# Substitutions in a minibinder against a RelE family toxin

The target is a type II toxin-antitoxin system RelE family toxin from Corynebacterium sp.: MKRYEVELTREARKDLKGLEGSQRNMVLKALVKLQSEPLERGFRLGRRQGGDLTGLFKLVVGNRTIRVIYEVNEDNRITIVWVIAQRSNDECYELAYSRIPAIGSSEHRDRIRSLLDNAFGRSSGD

The starting binder is a 68-residue minibinder: SARIPTSDDLGISFDELLELLLRFDRYLPPDEEPSVEKVSEFLRKVGVDDFTEERIELFVELYRDITN

Predicted complex (target, then binder):
């Protein structure tokens, strides 16, 4: 059942554009799958040395060479992709720490609101 | 012999391709195979009217590869 939209942050779109063709296509396949059962497909992250990733998920693709870090907004039924990295777990987590406001913070809420506005705002044909 | 189509082959930006793929996947019933007819129907619904038949065929090929 396809019940979630998938929205990439500006940073994640740049990540995806930087991948080579075959790897990009593997990530596109993963993004399509995150439109269904995003809470079940990825590994739930938590507190770590260096930061707190609670509320985020990791999906590994491309023969375990590419990590996708995402969160799920169940109220609006949107999967939000923050990081797409051809990097090790630790490097990917460092990107997540730098890009993602603390979940529950006002900054995080503002970023999500902006992403929702962009997702439903005027982007074509008008 | 046939390579996987790209956004350049379809004459659109990568951002546009990403959006269309995600939206088409939500549009296509889960038990239905993708087809030129279904993609054409979808593109009309979302207001994209400048795809040639060749580009529609390429979109079908790309979608099949991604969802296979």
């Amino acid at each position: 059942m396809k019940r979630y939209e998938v929205e990439l942050t500006r940073e994640a779109r740049k990540d995806l554009k930087g991948l080579e063709g075959s790897q990009r296509n593997m990530v596109l396949k993963a993004l399509v799958k995150l439109q269904s059962e995003p809470l079940e497909r990825g590994f739930r992250l938590g507190r770590r040395q260096g930061g707190d990733l609670t509320g985020l998920f990791k999906l590994v693709v491309g023969n375990r060479t590419i990590r996708v870090i995402y969160e799920v907004n169940e109220d609006n039924r949107i999967t939000i992709v923050w990081v797409i990295a051809q990097r090790s777990n630790d490097e990917c987590y460092e990107l997540a720490y730098s890009r993602i406001p603390a979940i529950g913070s006002s900054e995080h809420r503002d970023r999500i609101r902006s992403l929702l506005d962009n997702a439903f705002g005027r982007s074509s044909g008008d | 012999s046939a390579r996987i189509p790209t956004s350049d082959d379809l004459g659109i930006s990568f951002d546009e391709l990403l959006e269309l793929l995600l939206r088409f996947d939500r549009y296509l019933p889960p038990d239905e195979e993708p087809s030129v007819e279904k993609v054409s129907e979808f593109l009309r619904k979302v207001g994209v009217d400048d795809f040639t038949e060749e580009r529609i065929e390429l979109f079908v090929e790309l979608y099949r590869d991604i969802t296979n």

The binder's first helix lies across the target's E5, V6 and L8, on a strand, and a helical surface running from R13 to Q35. Its third helix sits beside the target's L28 and K29. Nothing here is measured: every structure and outcome is a prediction.

Each variant is compared with the parent sequence, meaning the best design so far.

## I4W

The binder's I4, in a loop, only grazes the target's N25. With I4W, predicted binding weakens. The variant has no reliable pose, and so slight an original contact does not explain why. I4 stays.

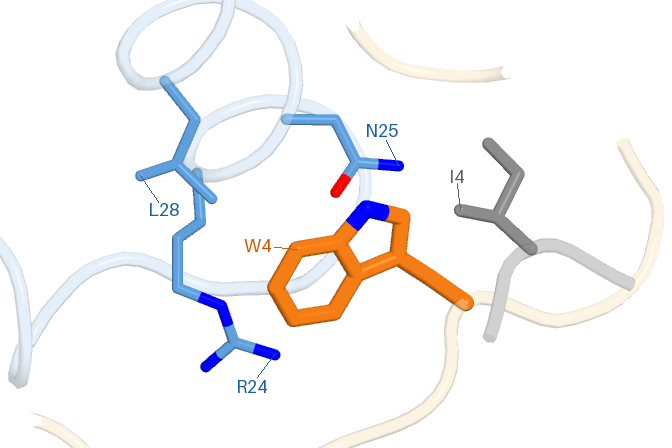
I4W near the target's R24, N25 and L28, with the old side chain gray, the new one orange and target residues blue. Dashes in these pictures mark polar contacts in a single prediction; only those that persist from model to model count as bonds in the text.

## L22S

L22, on the binder's first helix, nestles against the target's V6, L31, V32 and Q35, and its backbone hydrogen-bonds to Q35. The binder with L22S is predicted to fall far short of the parent sequence. No dependable pose emerges, probably because small, polar serine leaves this largely hydrophobic patch uncovered.

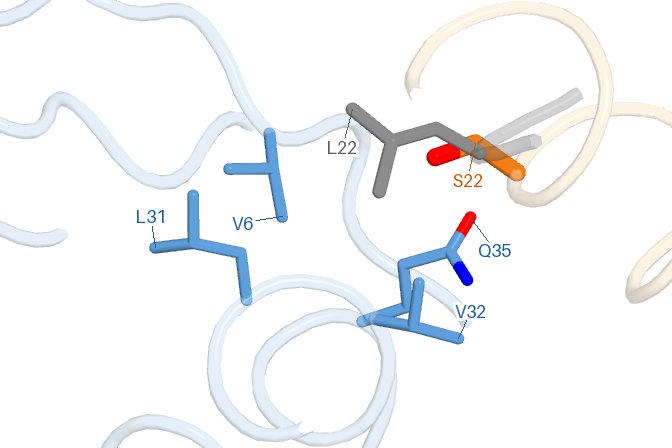
L22S beside the target's V6, L31, V32 and Q35.

## L22M

Methionine is a longer, unbranched replacement for the same leucine. Should L22M be adopted, the target is expected to be held more weakly. M22 keeps the V6 and Q35 contacts but loses L31 and V32, while the binder's R26 picks up the target's R3. Hydrophobicity alone seems insufficient, so L22 remains.

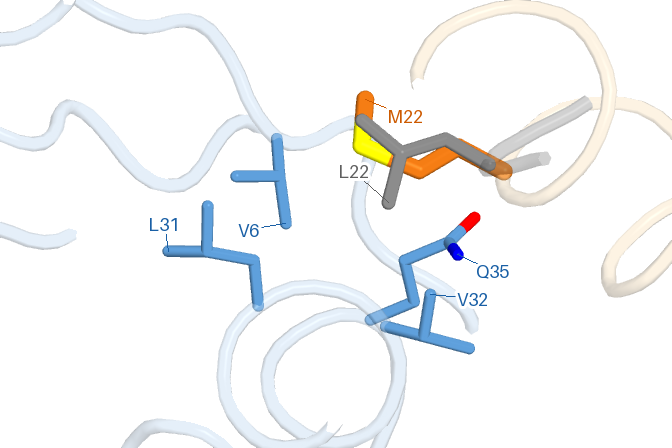
L22M among the target's V6, L31, V32 and Q35.

## E19D

E19, also on the first helix, makes no lasting contact with the target. If E19D is engineered into this binder, the target should find it a tighter partner, according to the prediction. D19 forms a salt bridge with the target's R13, suggesting that the shorter side chain positions its charge better. The binder's D15 adds packing against the target's K17, while I66 loses the target's L28. E19D joins the parent sequence.

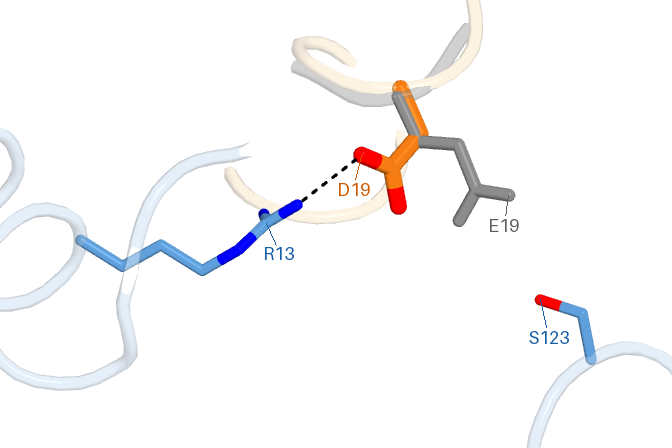
E19D with the target's R13 and S123.

## L22K

In the new parent sequence, L22 rests on the target's L31, V32 and Q35. L22K seems to diminish predicted affinity sharply. The complex cannot be modelled with confidence, plausibly because burying a charge against nonpolar side chains is costly. Leucine is retained.

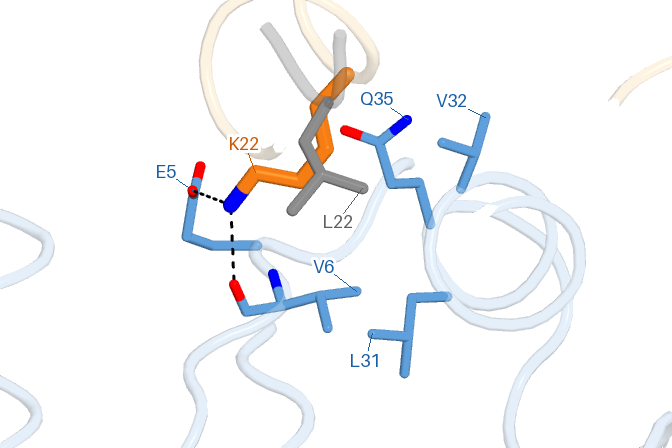
L22K near the target's E5, V6, L31, V32 and Q35.

## D15L, D25S and R26N

On the first helix, D15 forms salt bridges with the target's R13 and K17. D25 leans on the target's V32 and R26 on its E5 and Q35, and both hydrogen-bond to Q35. Introduce D15L, D25S and R26N together and what you get is a steep decline in predicted binding, with no trustworthy pose. Losing these charged side chains may undo the polar contacts, but no single substitution can be blamed. None is kept.

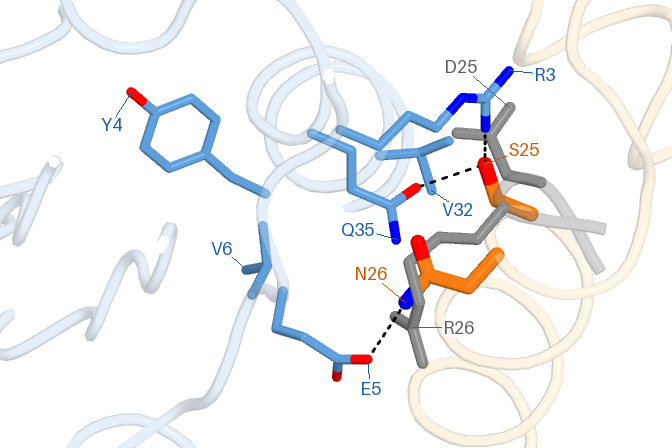
R26N and D25S beside target residues including E5, V32 and Q35.

## D65F

D65, on the binder's third helix, only brushes the target's K29. With D65F, predicted binding improves. F65 lies against the target's N25 and K29. Lysine has a long hydrocarbon stem, which probably suits an aromatic ring despite the charge at its tip. D65F is carried forward.

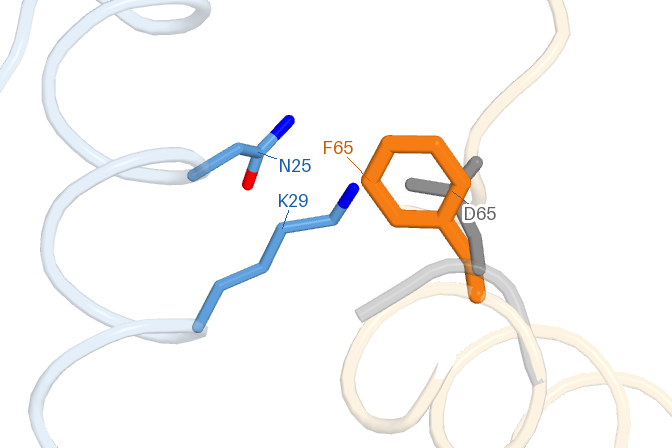
D65F next to the target's N25 and K29.

## D8E

The binder's D8 sits in a loop with no persistent target contact. The binder with D8E roughly matches the parent sequence in predicted binding. Glutamate finds no partner either, which likely explains the tie, and D8 stays.

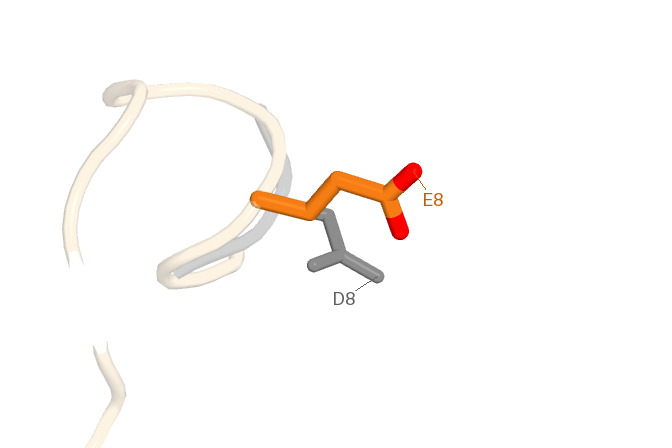
D8E, with no target residue close enough to be drawn.

## L18V

L18, on the first helix, touches the target's L8 and L16. Should L18V be adopted, the target is expected to be held about equally tightly. V18 contacts the target's L28 instead, while the binder's F14 loses that contact. One hydrophobic arrangement apparently compensates for another. The parent sequence keeps L18.

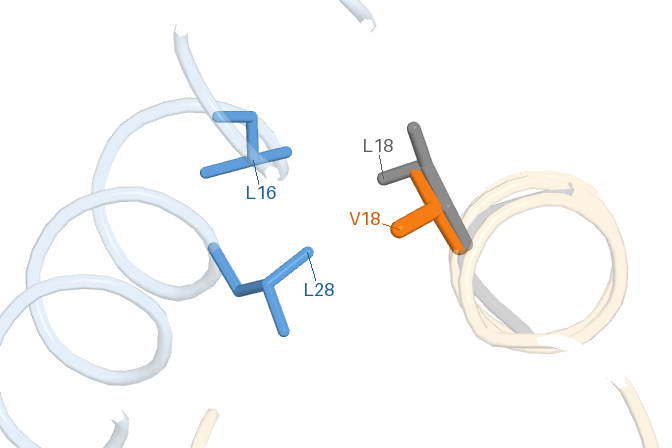
L18V near the target's L16 and L28, with the old binder laid onto the new pose.

## K45E

K45, on the binder's second helix, does not engage the target. If K45E is engineered in, the target is predicted to find the binder an essentially unchanged partner. E45 makes no steady contact either, so charge seems to matter little here. K45 remains.

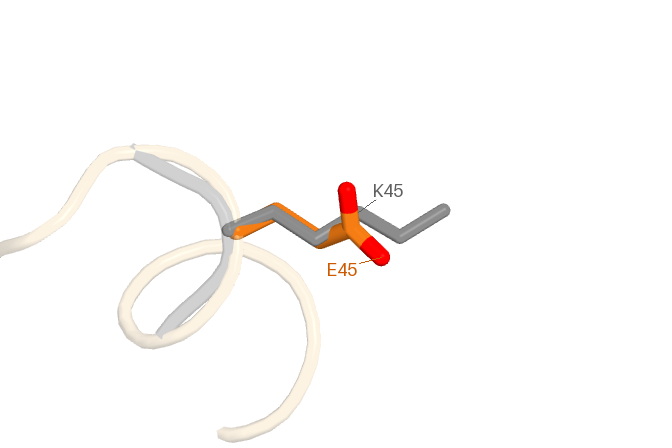
K45E, with the old binder laid onto the new pose and no target residue near enough to draw.

## D19A

The binder's D19 pairs with the target's R13. D19A seems to diminish affinity in the prediction. Alanine has no lasting target contact, like the original glutamate, which supports the idea that the salt bridge is what makes aspartate useful. D19 stays.

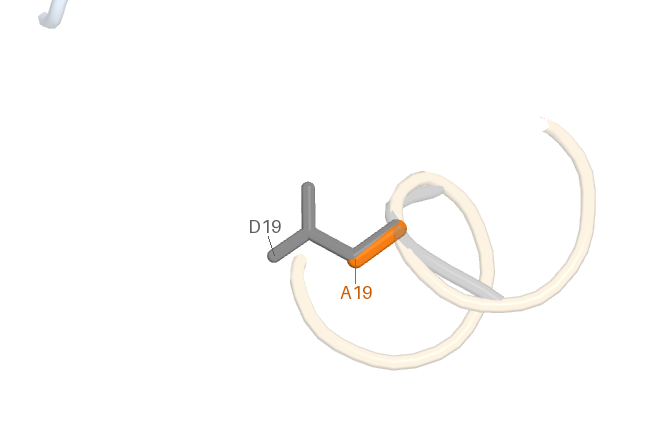
D19A, with the old binder overlaid on the new pose and no target residue within drawing range.

## R26E

The binder's R26 lies against the target's E5 and hydrogen-bonds to Q35. Introduce R26E and what you get is a large drop in predicted binding. No convincing pose is found. A carboxylate would probably repel the target's E5 and could not donate hydrogen bonds as arginine does. R26 is retained.

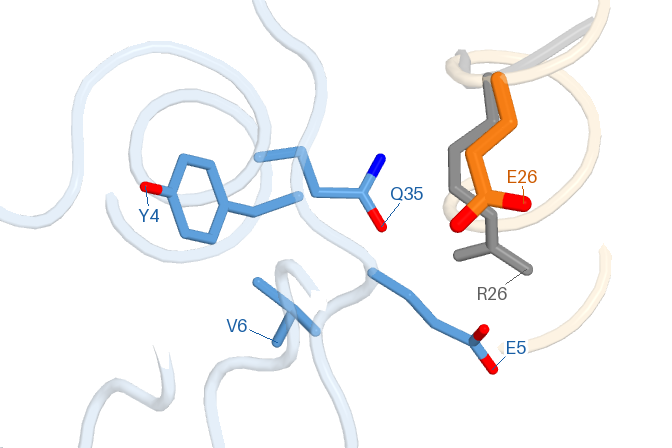
R26E near the target's Y4, E5, V6 and Q35, with the variant laid onto the earlier design's pose.

## L22V

Valine offers a shorter branched side chain where the binder's L22 meets the target's V6, L31, V32 and Q35. With L22V, predicted binding weakens greatly, and the pose becomes uncertain. Valine may lack the reach, and it is less comfortable in a helix. Alongside serine, methionine and lysine, this suggests that leucine's particular shape matters, and it stays.

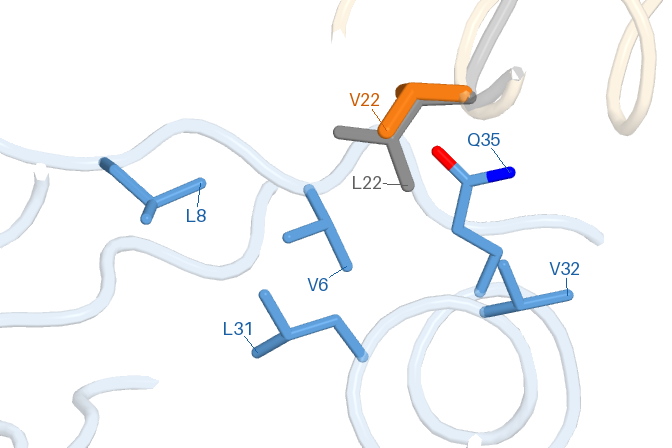
L22V by the target's V6, L8, L31, V32 and Q35, with the variant overlaid on the earlier design's pose.

## D15W

The binder's D15 pairs with the target's positively charged R13 and K17. The binder with D15W is predicted to underperform the parent sequence by a wide margin, and has no reliable pose. Tryptophan, like the leucine tried earlier, cannot form salt bridges, and its bulk may add crowding. D15 remains.

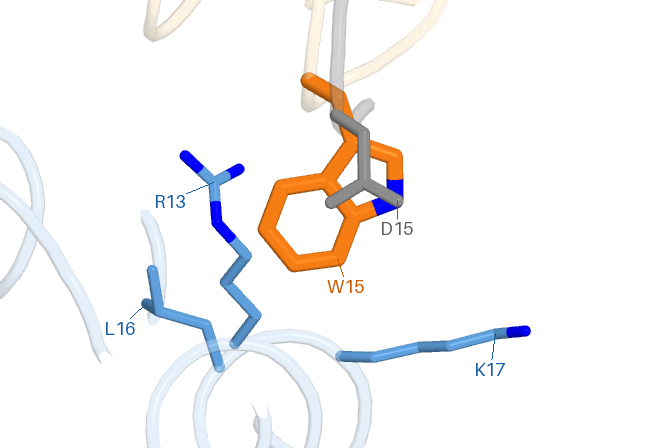
D15W beside the target's R13, L16 and K17.

## P30E, S40A and I66A

Neither P30, in a binder loop, nor S40, on the second helix, steadily touches the target. I66, on the third helix, contacts the target's L28, K29 and V32. Should P30E, S40A and I66A be adopted, the target is expected to be held more tightly.

E30 hydrogen-bonds to the backbone of the target's M1 and rests against its R3. A40 makes no steady contact, and A66 keeps only V32. The binder's D25 and L28 also engage the target's R3, and L21 meets the target's L28, though L18 loses the target's L16. The added grip on the target's N-terminus may explain the gain, but the substitutions' contributions cannot be separated. All three enter the parent sequence.

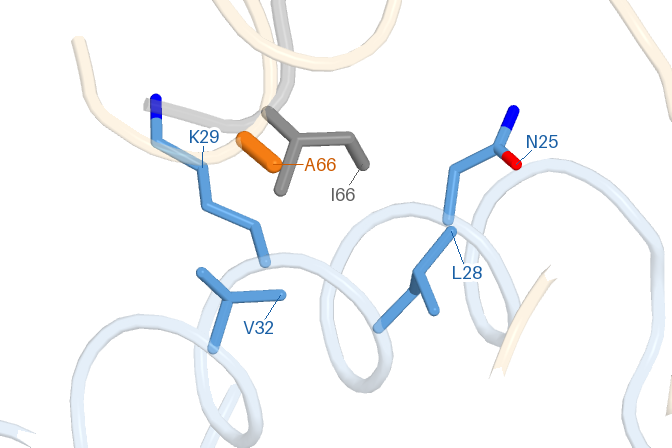
I66A near the target's N25, L28, K29 and V32.

## F14M

F14, on the first helix, sits against the target's L16, K17 and R24. If F14M is engineered in, the target is predicted to find the binder much the same partner. M14 touches the same residues, so an aromatic ring appears optional. The binder's L18 gains the target's L28, while D15 loses its packing against K17. F14 is kept.

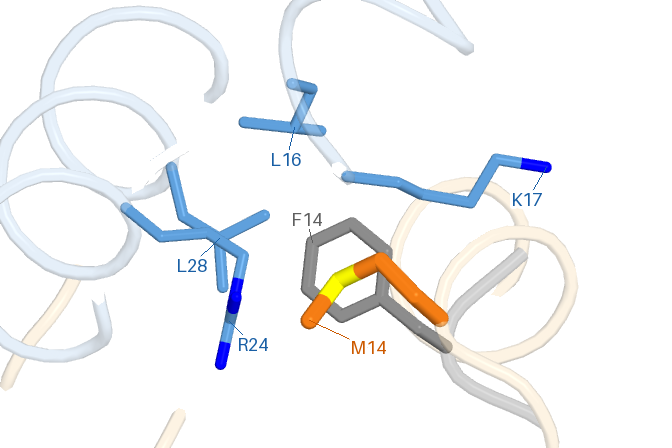
F14M among the target's L16, K17, R24 and L28.

## R26K

Lysine preserves the positive charge where the binder's R26 meets the target's E5 and Q35. R26K seems to diminish predicted affinity severely. K26 forms a salt bridge with E5 but loses Q35. The binder's L28 also loses its backbone hydrogen bond to the target's R3, and F14 loses the target's K17, although E30 gains packing on the target's M1. Charge alone appears inadequate: arginine's broad tip may be needed to span E5 and Q35. R26 stays.

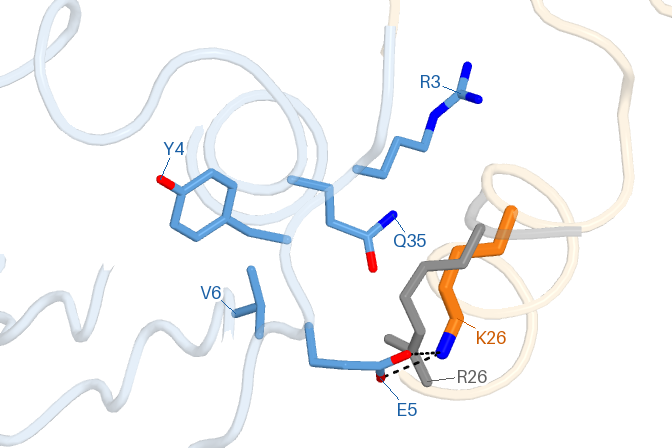
R26K near the target's R3, Y4, E5, V6 and Q35.

## The best design

The best design carries E19D, P30E, S40A, D65F and I66A: SARIPTSDDLGISFDELLDLLLRFDRYLPEDEEPSVEKVAEFLRKVGVDDFTEERIELFVELYRFATN

It is predicted to bind far better than the starting binder, with a confidently modelled interface.

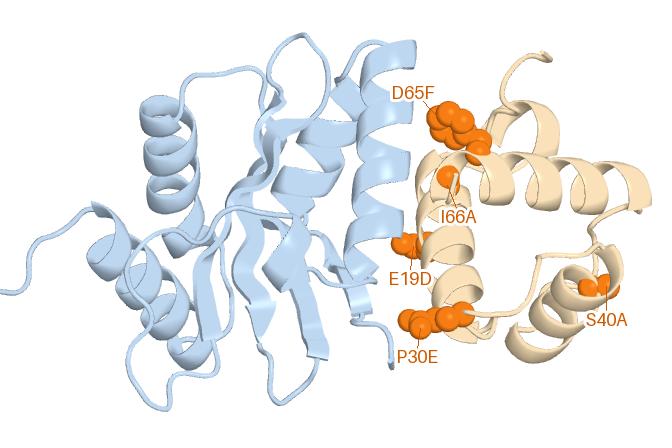
The final complex, with the target pale blue, the binder pale orange and side chains that differ from the start as orange spheres.

## What this target wants

The predictions favor an interface carried by the binder's first helix, with leucine at 22 against the target's V32 and Q35, and arginine at 26 spanning its E5 and Q35. Aspartates at 15 and 19 suit the target's R13, with D15 also reaching K17. Binder positions 14 and 18 allow some hydrophobic variation, accepting methionine and valine respectively.

Beyond that helix, the models favor phenylalanine at 65 against the target's N25 and K29. E30 reaching the target's M1 and R3 looks promising, though it was tried only alongside S40A and I66A. The substitutions at binder positions 8 and 45 make little difference.

The predictions argue against replacing L22 or R26, even with similar residues, against giving up the aspartates at 15 and 19, and against tryptophan at 4.